Engineer: The target is bacterial ribosome-binding factor A: MVTERILRVNQLLKKELSSILSREIVFPDNCLVSISRAEATPNLQQARIYITVFPADKKQEVIASLQRRVYNIQQQLNKRLKMRPVPRIEIRADEGELKAQRIREILDSL

The starting nanobody, numbered sequentially along its chain, is: QVQLQESGGGLVQAGGSLRLTCALSERTFSINAVGWFRQPPGKEREFVASLFWNSGTPHYTDSVKGRFTISRDNAENTLYLQMNSLKTEDTAVYYCAASNGFAPSNAKLYQYWGQGTQVTVSS

Here is the predicted structure of the unmutated complex.
Amino acid sequence: MVTERILRVNQLLKKELSSILSREIVFPDNCLVSISRAEATPNLQQARIYITVFPADKKQEVIASLQRRVYNIQQQLNKRLKMRPVPRIEIRADEGELKAQRIREILDSL
Amino acid sequence: QVQLQESGGGLVQAGGSLRLTCALSERTFSINAVGWFRQPPGKEREFVASLFWNSGTPHYTDSVKGRFTISRDNAENTLYLQMNSLKTEDTAVYYCAASNGFAPSNAKLYQYWGQGTQVTVSS
Repeated sequence: MVTERILRVNQLLKKELSSILSREIVFPDNCLVSISRAEATPNLQQARIYITVFPADKKQEVIASLQRRVYNIQQQLNKRLKMRPVPRIEIRADEGELKAQRIREILDSL
Repeated sequence: QVQLQESGGGLVQAGGSLRLTCALSERTFSINAVGWFRQPPGKEREFVASLFWNSGTPHYTDSVKGRFTISRDNAENTLYLQMNSLKTEDTAVYYCAASNGFAPSNAKLYQYWGQGTQVTVSS
């Protein structure tokens, strides 16, 4: 069960990571990259950050690029968050969250 | 769904200024990029400026750097384009657009579009 505290932490992580990524990463113009969600563990020691990439053939390249920068992203997150501990982030591809309707919206925009 | 409405367009003499405004719906929390595109008469829609919403990091096409400023107001869910030193080649229909992802300048990565506002720059 996800507590209200964990939900607030997840929302905060998504917001702060969106800001960090937008400053630190040069995003490609040929694929859509977004943060789908953040999922912190109940003890707040770790958090998984799920990234959506479309089209799918760009996914591995984008995820690998983010993973190579995770240490620097973590350092920026540590400076921005007042909470302690700051969850250790793990960048993951969002494999199970794409729906037919979401895919259609992306295709209509390309 | 995110809804976008532009305003502030009009007729202005070369060298003048206009400020375009784009009102976004309450769903801006899902939006990572916002921007302005324009369609000159008889030409394809082209990128003008964008910003990443949470950081405010801006991007500009070269022809408007130093003359146009993109900004936003988080409390009002509003995007602005301050256009100074306007030239006749700036004449176009200007569109506000938004994306769920980190979209620098490619219009194809923007899912939500306004109806457009006409800007006409006379000599």

Analyst: All the structures and binding outcomes here are computed, and none is measured.

Engineer: The first candidate is F52->Y + F102->L. What happens?

Analyst: The modelled interface deteriorates sharply, with no reliable pose. In the starting design, F52 in CDR2 and F102 in CDR3 both lie against target S22 and F27, and F102 also reaches target S18 and S34. Adding a hydroxyl to one ring and removing the other may disrupt this shared packing, though either change could be responsible.

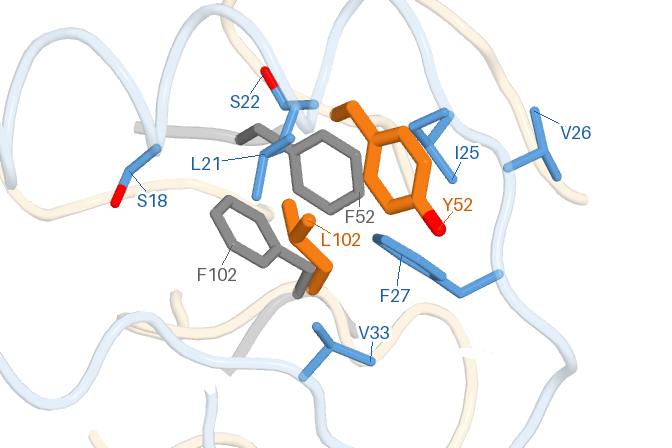
F52->Y + F102->L near target S22, F27 and V33, with old side chains gray, new ones orange and target residues blue. Only one of the repeated predictions is pictured each time, with dashes for its possible hydrogen bonds; a bond that most other predictions lack is treated as absent in the text.

Engineer: What about F52->W + T57->A + L109->G?

Analyst: The predicted effect is strongly negative, and the binder cannot be placed with confidence. Tryptophan needs more room beside target F27, while glycine removes the CDR3 leucine that covers target D29, C31 and L32. T57 in CDR2 only grazes the target, but these mutations cannot be judged separately.

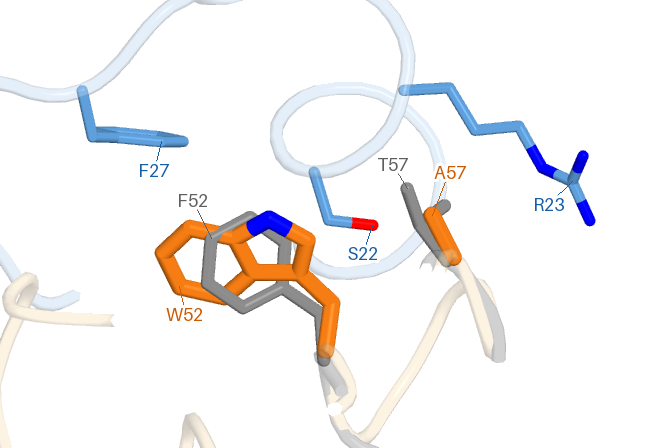
F52->W + T57->A overlaid on the starting pose, near target S22, R23 and F27.

Engineer: And P104->Y, in CDR3?

Analyst: The modelled interface improves. Proline rests against F27 and D29 in a target loop. Tyrosine keeps the F27 contact and adds a hydrogen bond to its backbone, while binder F102 gains contact with target L21 and V33. These gains seem to outweigh F52 losing target F27 and the binder's 105 and 106 backbone losing bonds to target D29. This candidate becomes the parent sequence.

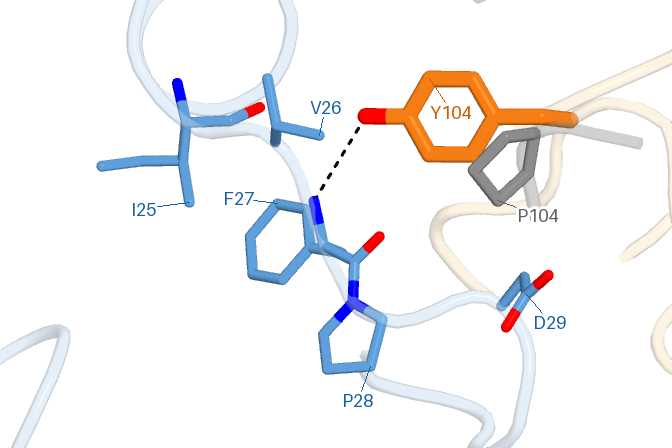
P104->Y beside the target loop from I25 to D29.

Engineer: Next is S99->Q + A103->V, both in CDR3.

Analyst: The predicted effect is positive, and both mutations are carried forward. Serine hardly reaches target L32, whereas the longer glutamine lies against it. Valine brushes target C31 and L32, where alanine has no steady contact. The pose also shifts: binder N32 gains a hydrogen bond to target S22, and binder S55 loses one. Better coverage of the exposed leucine may help, but neither mutation is isolated.

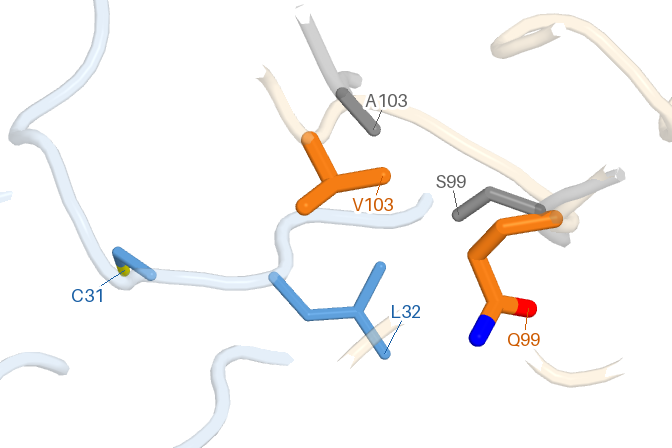
S99->Q + A103->V near target C31 and L32.

Engineer: How does V103->L + L109->M fare?

Analyst: The modelled interface deteriorates badly, leaving no trustworthy pose. In the parent sequence, binder L109 sits against target N30, C31 and F54, and V103 is also near C31. Lengthening both side chains could crowd that area, although the contacts don't establish a cause.

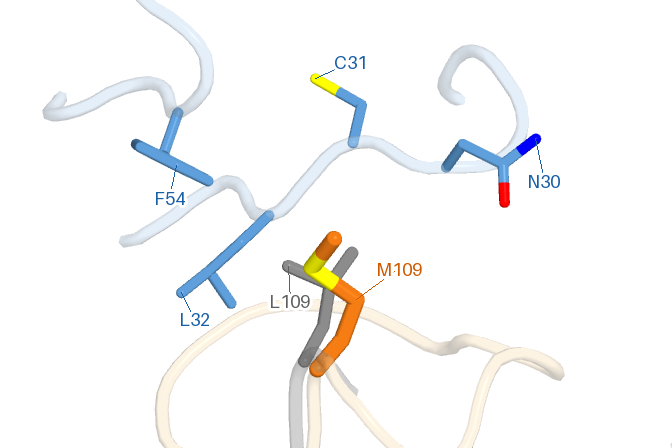
L109->M overlaid on the parent pose, near target N30, C31, L32 and F54.

Engineer: What comes of F29->S + N32->L + Y104->T?

Analyst: A strongly negative predicted effect, with no dependable placement. In CDR1, serine removes a ring lying against target K14 and K15, and leucine cannot make asparagine's hydrogen bond to target S22. Threonine gives up the tyrosine ring at target F27. Any of these losses could contribute.

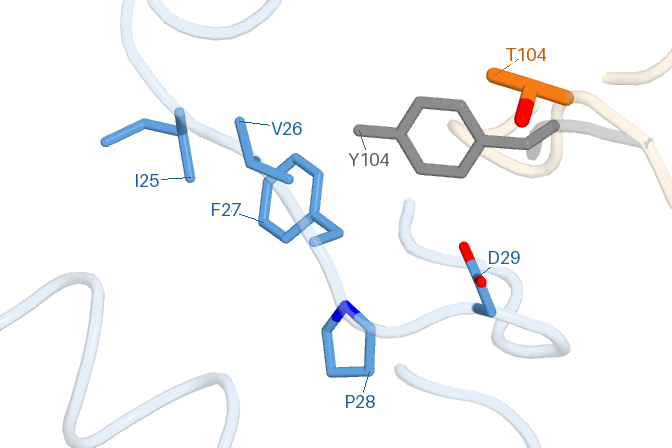
Y104->T overlaid on the parent pose, beside target I25 to D29.

Engineer: Now A33->S + T57->R + N106->S.

Analyst: The modelled interface improves, making this the new parent sequence. Threonine 57 only skims the target, but arginine hydrogen-bonds to the backbone of target S22, R23 and I25. Backbone carbonyls at a helix end suit a long, positively charged donor, so arginine is a plausible but unproven source of the gain. Position 33 in CDR1 still has no steady contact, and S106 keeps asparagine's bond to target N30. Binder F52 regains target F27, while CDR1 loses contacts with target K14 and S22.

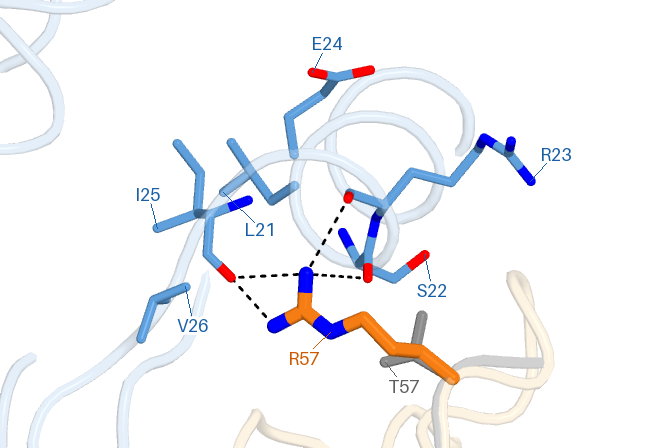
T57->R near target S22, R23 and I25, with the earlier binder laid onto the new pose.

Engineer: What does G101->I do?

Analyst: Its predicted effect is severely negative, and no credible pose emerges. This CDR3 glycine lightly touches the target strand from L32 to S34, and its neighbour F102 makes a backbone-to-backbone hydrogen bond with target V33. A branched side chain may keep the backbones apart or disfavor the loop's shape.

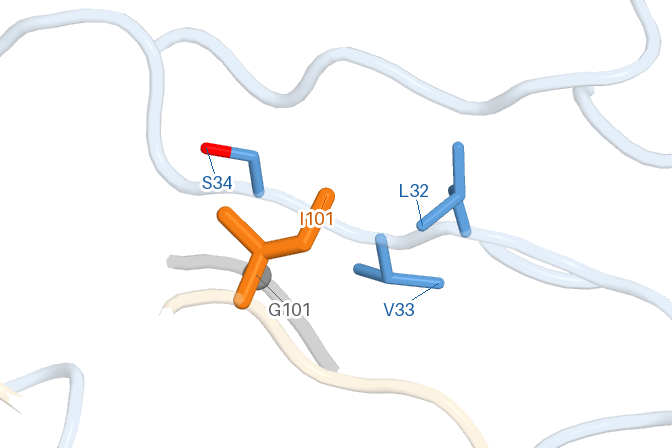
G101->I beside target L32, V33 and S34.

Engineer: And F102->R?

Analyst: The modelled interface deteriorates drastically, with no convincing placement. The phenylalanine nestles among target S18, L21, S22, F27 and V33. Arginine would put a charge in that largely nonpolar pocket and remove the ring, which probably explains the result.

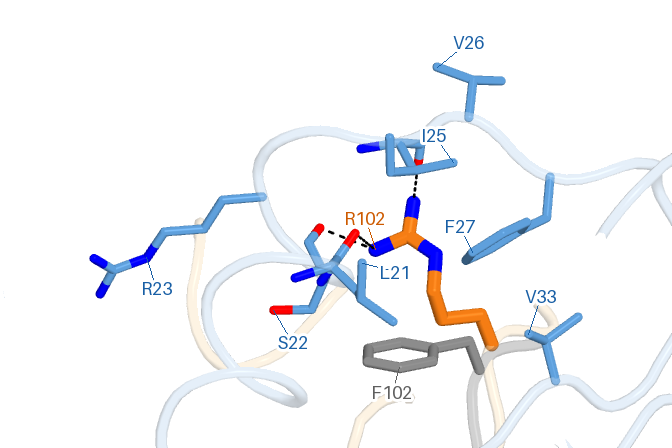
F102->R near target L21, S22, F27 and V33.

Engineer: What about G101->S?

Analyst: The predicted effect is negative, though milder than with isoleucine. Serine makes firmer contact than glycine with target L32, and binder V103 and L109 gain contact there too. The added contacts don't explain the decline, which may reflect a need for glycine's backbone freedom.

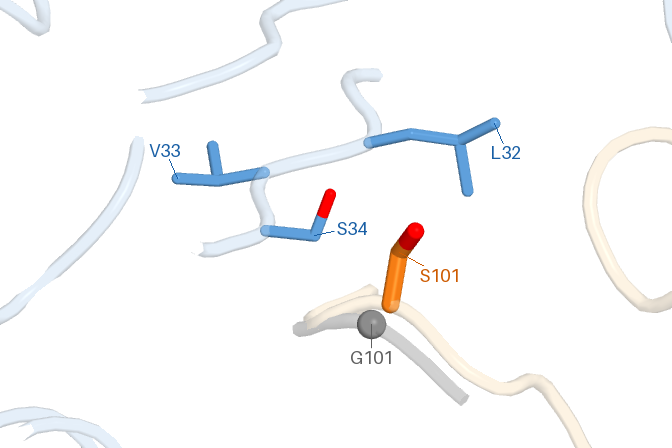
G101->S beside target L32, V33 and S34.

Engineer: How about Q99->T + Y104->L?

Analyst: The modelled interface deteriorates. Threonine keeps glutamine's hydrogen bond to target R102 but no longer covers target L32. Leucine only brushes target F27, P28 and D29, without tyrosine's backbone bond. Looser contact at either position could account for it.

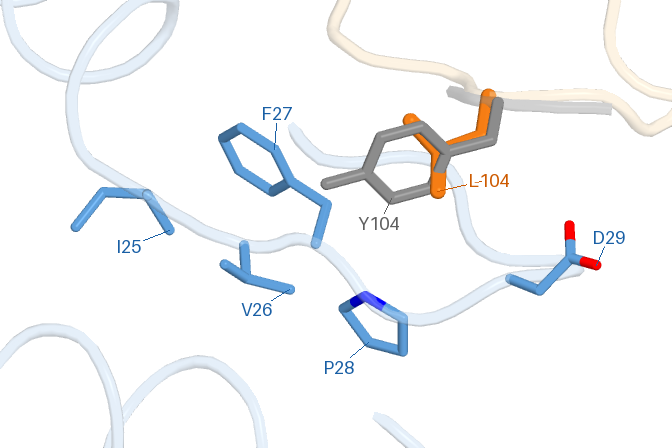
Y104->L beside target F27, P28 and D29.

Engineer: Then F52->N + Y104->V?

Analyst: Here the predicted effect is strongly negative. Asparagine still contacts target S22 but loses F27, and valine scarcely reaches target F27 or D29. Removing both rings from around that phenylalanine is a likely cause.

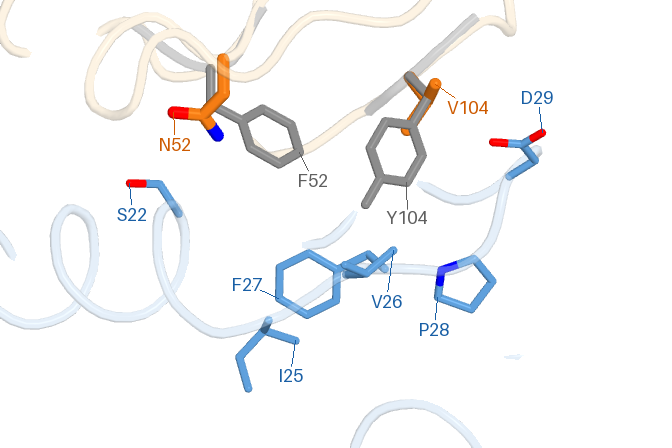
F52->N + Y104->V near target S22, F27 and D29.

Engineer: What does Y104->I do alone?

Analyst: The modelled interface holds about level, so the parent sequence stays. Isoleucine gives up the backbone hydrogen bond but lies against target F27 and D29, while binder K108 loses contact with target L110. Good nonpolar packing can apparently stand in for tyrosine here.

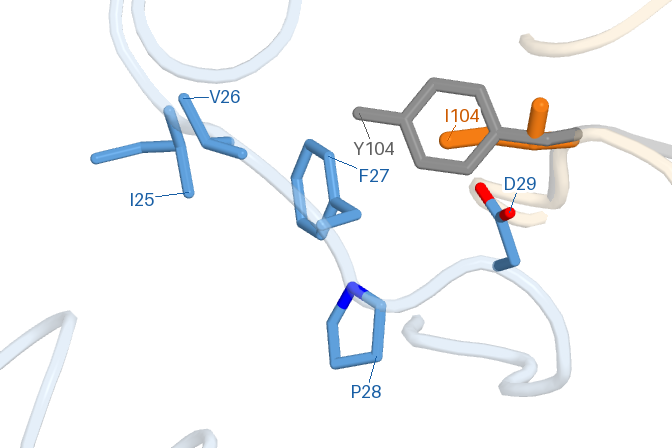
Y104->I beside target F27, P28 and D29.

Engineer: And N32->T + S55->G?

Analyst: The predicted effect is roughly neutral, and neither mutation is kept. Position 32 touches the target helix only lightly, before and after. In CDR2, glycine loses serine's hydrogen bonds to target S22, binder R57 loses its bonds to target S22 and R23, and F52 slips off target F27. The contacts don't explain why this costs so little.

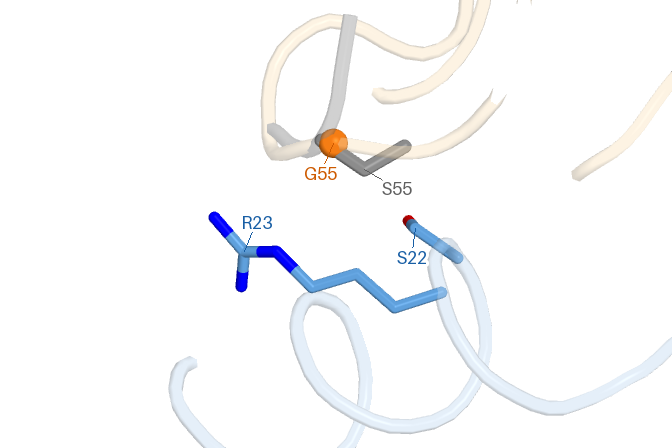
S55->G near target S22 and R23.

Engineer: What happens with G101->T + Y104->N?

Analyst: The modelled interface deteriorates steeply. Threonine presses against target L32 and S34, while binder Q99 loses L32. Asparagine hydrogen-bonds to target D29 and the F27 backbone but lacks tyrosine's packing. Losing the glycine is a likely factor, given the single mutations there, and the missing ring may add to it.

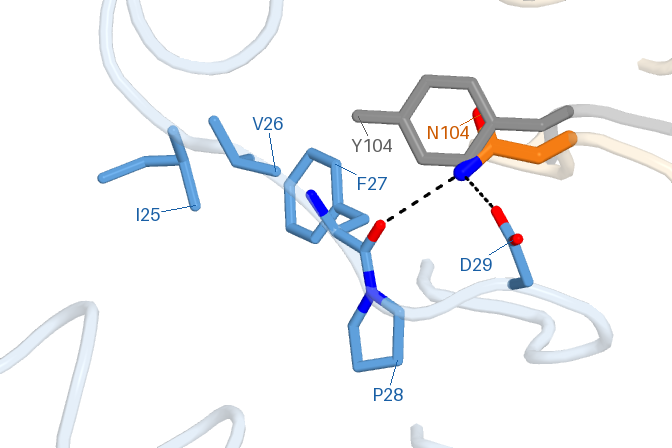
Y104->N beside target F27, P28 and D29.

Engineer: How does S55->F + G101->D + F102->E turn out?

Analyst: The predicted effect is heavily negative, with no reliable pose. Phenylalanine brings bulk where serine fits against target S22 and R23. Aspartate replaces the sensitive glycine, and glutamate would bring charge to the pocket formed by target L21, F27 and V33. Each could contribute.

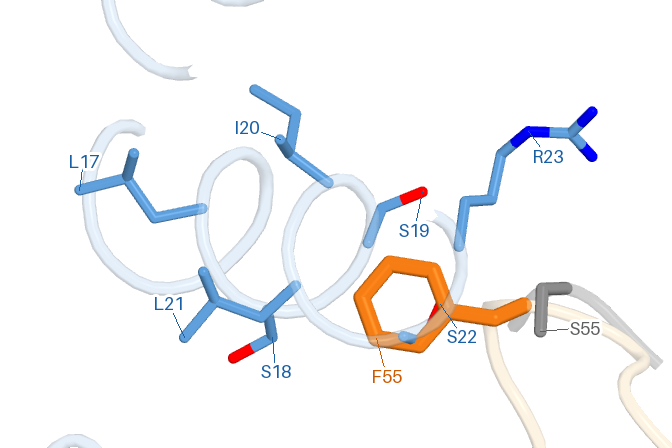
S55->F overlaid on the parent pose, beside the target helix from L17 to R23.

Engineer: Which design is best overall?

Analyst: The one carrying A33->S + T57->R + S99->Q + A103->V + P104->Y + N106->S. Its modelled interface is confidently placed and greatly improved over the start: QVQLQESGGGLVQAGGSLRLTCALSERTFSINSVGWFRQPPGKEREFVASLFWNSGRPHYTDSVKGRFTISRDNAENTLYLQMNSLKTEDTAVYYCAAQNGFVYSSAKLYQYWGQGTQVTVSS

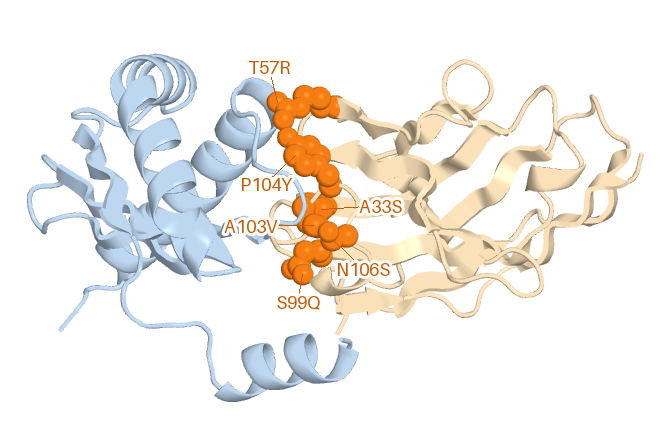
The final complex, with the target pale blue, the binder pale orange and the side chains that differ from the start as orange spheres.

Engineer: What does this target want from a binder?

Analyst: The predictions favor nonpolar packing around target F27, supported by hydrogen bonds to the target's backbone. Binder F102 fills the pocket by target L21, F27 and V33, with glycine at 101 beside it. Phenylalanine at 52 and tyrosine or isoleucine at 104 also contact target F27.

Around that core, the best design has R57 bonding to the target's helix end, Q99 reaching target L32 and R102, S106 bonding to target N30, and L109 against target C31 and F54. These preferences are less certain, because those positions change only in combinations.

The predictions argue against side chains at 101 and charge at 102. More tentatively, they disfavor replacing F52 or L109, or putting a small or short polar residue at 104. Extra contacts alone do not ensure better predicted binding.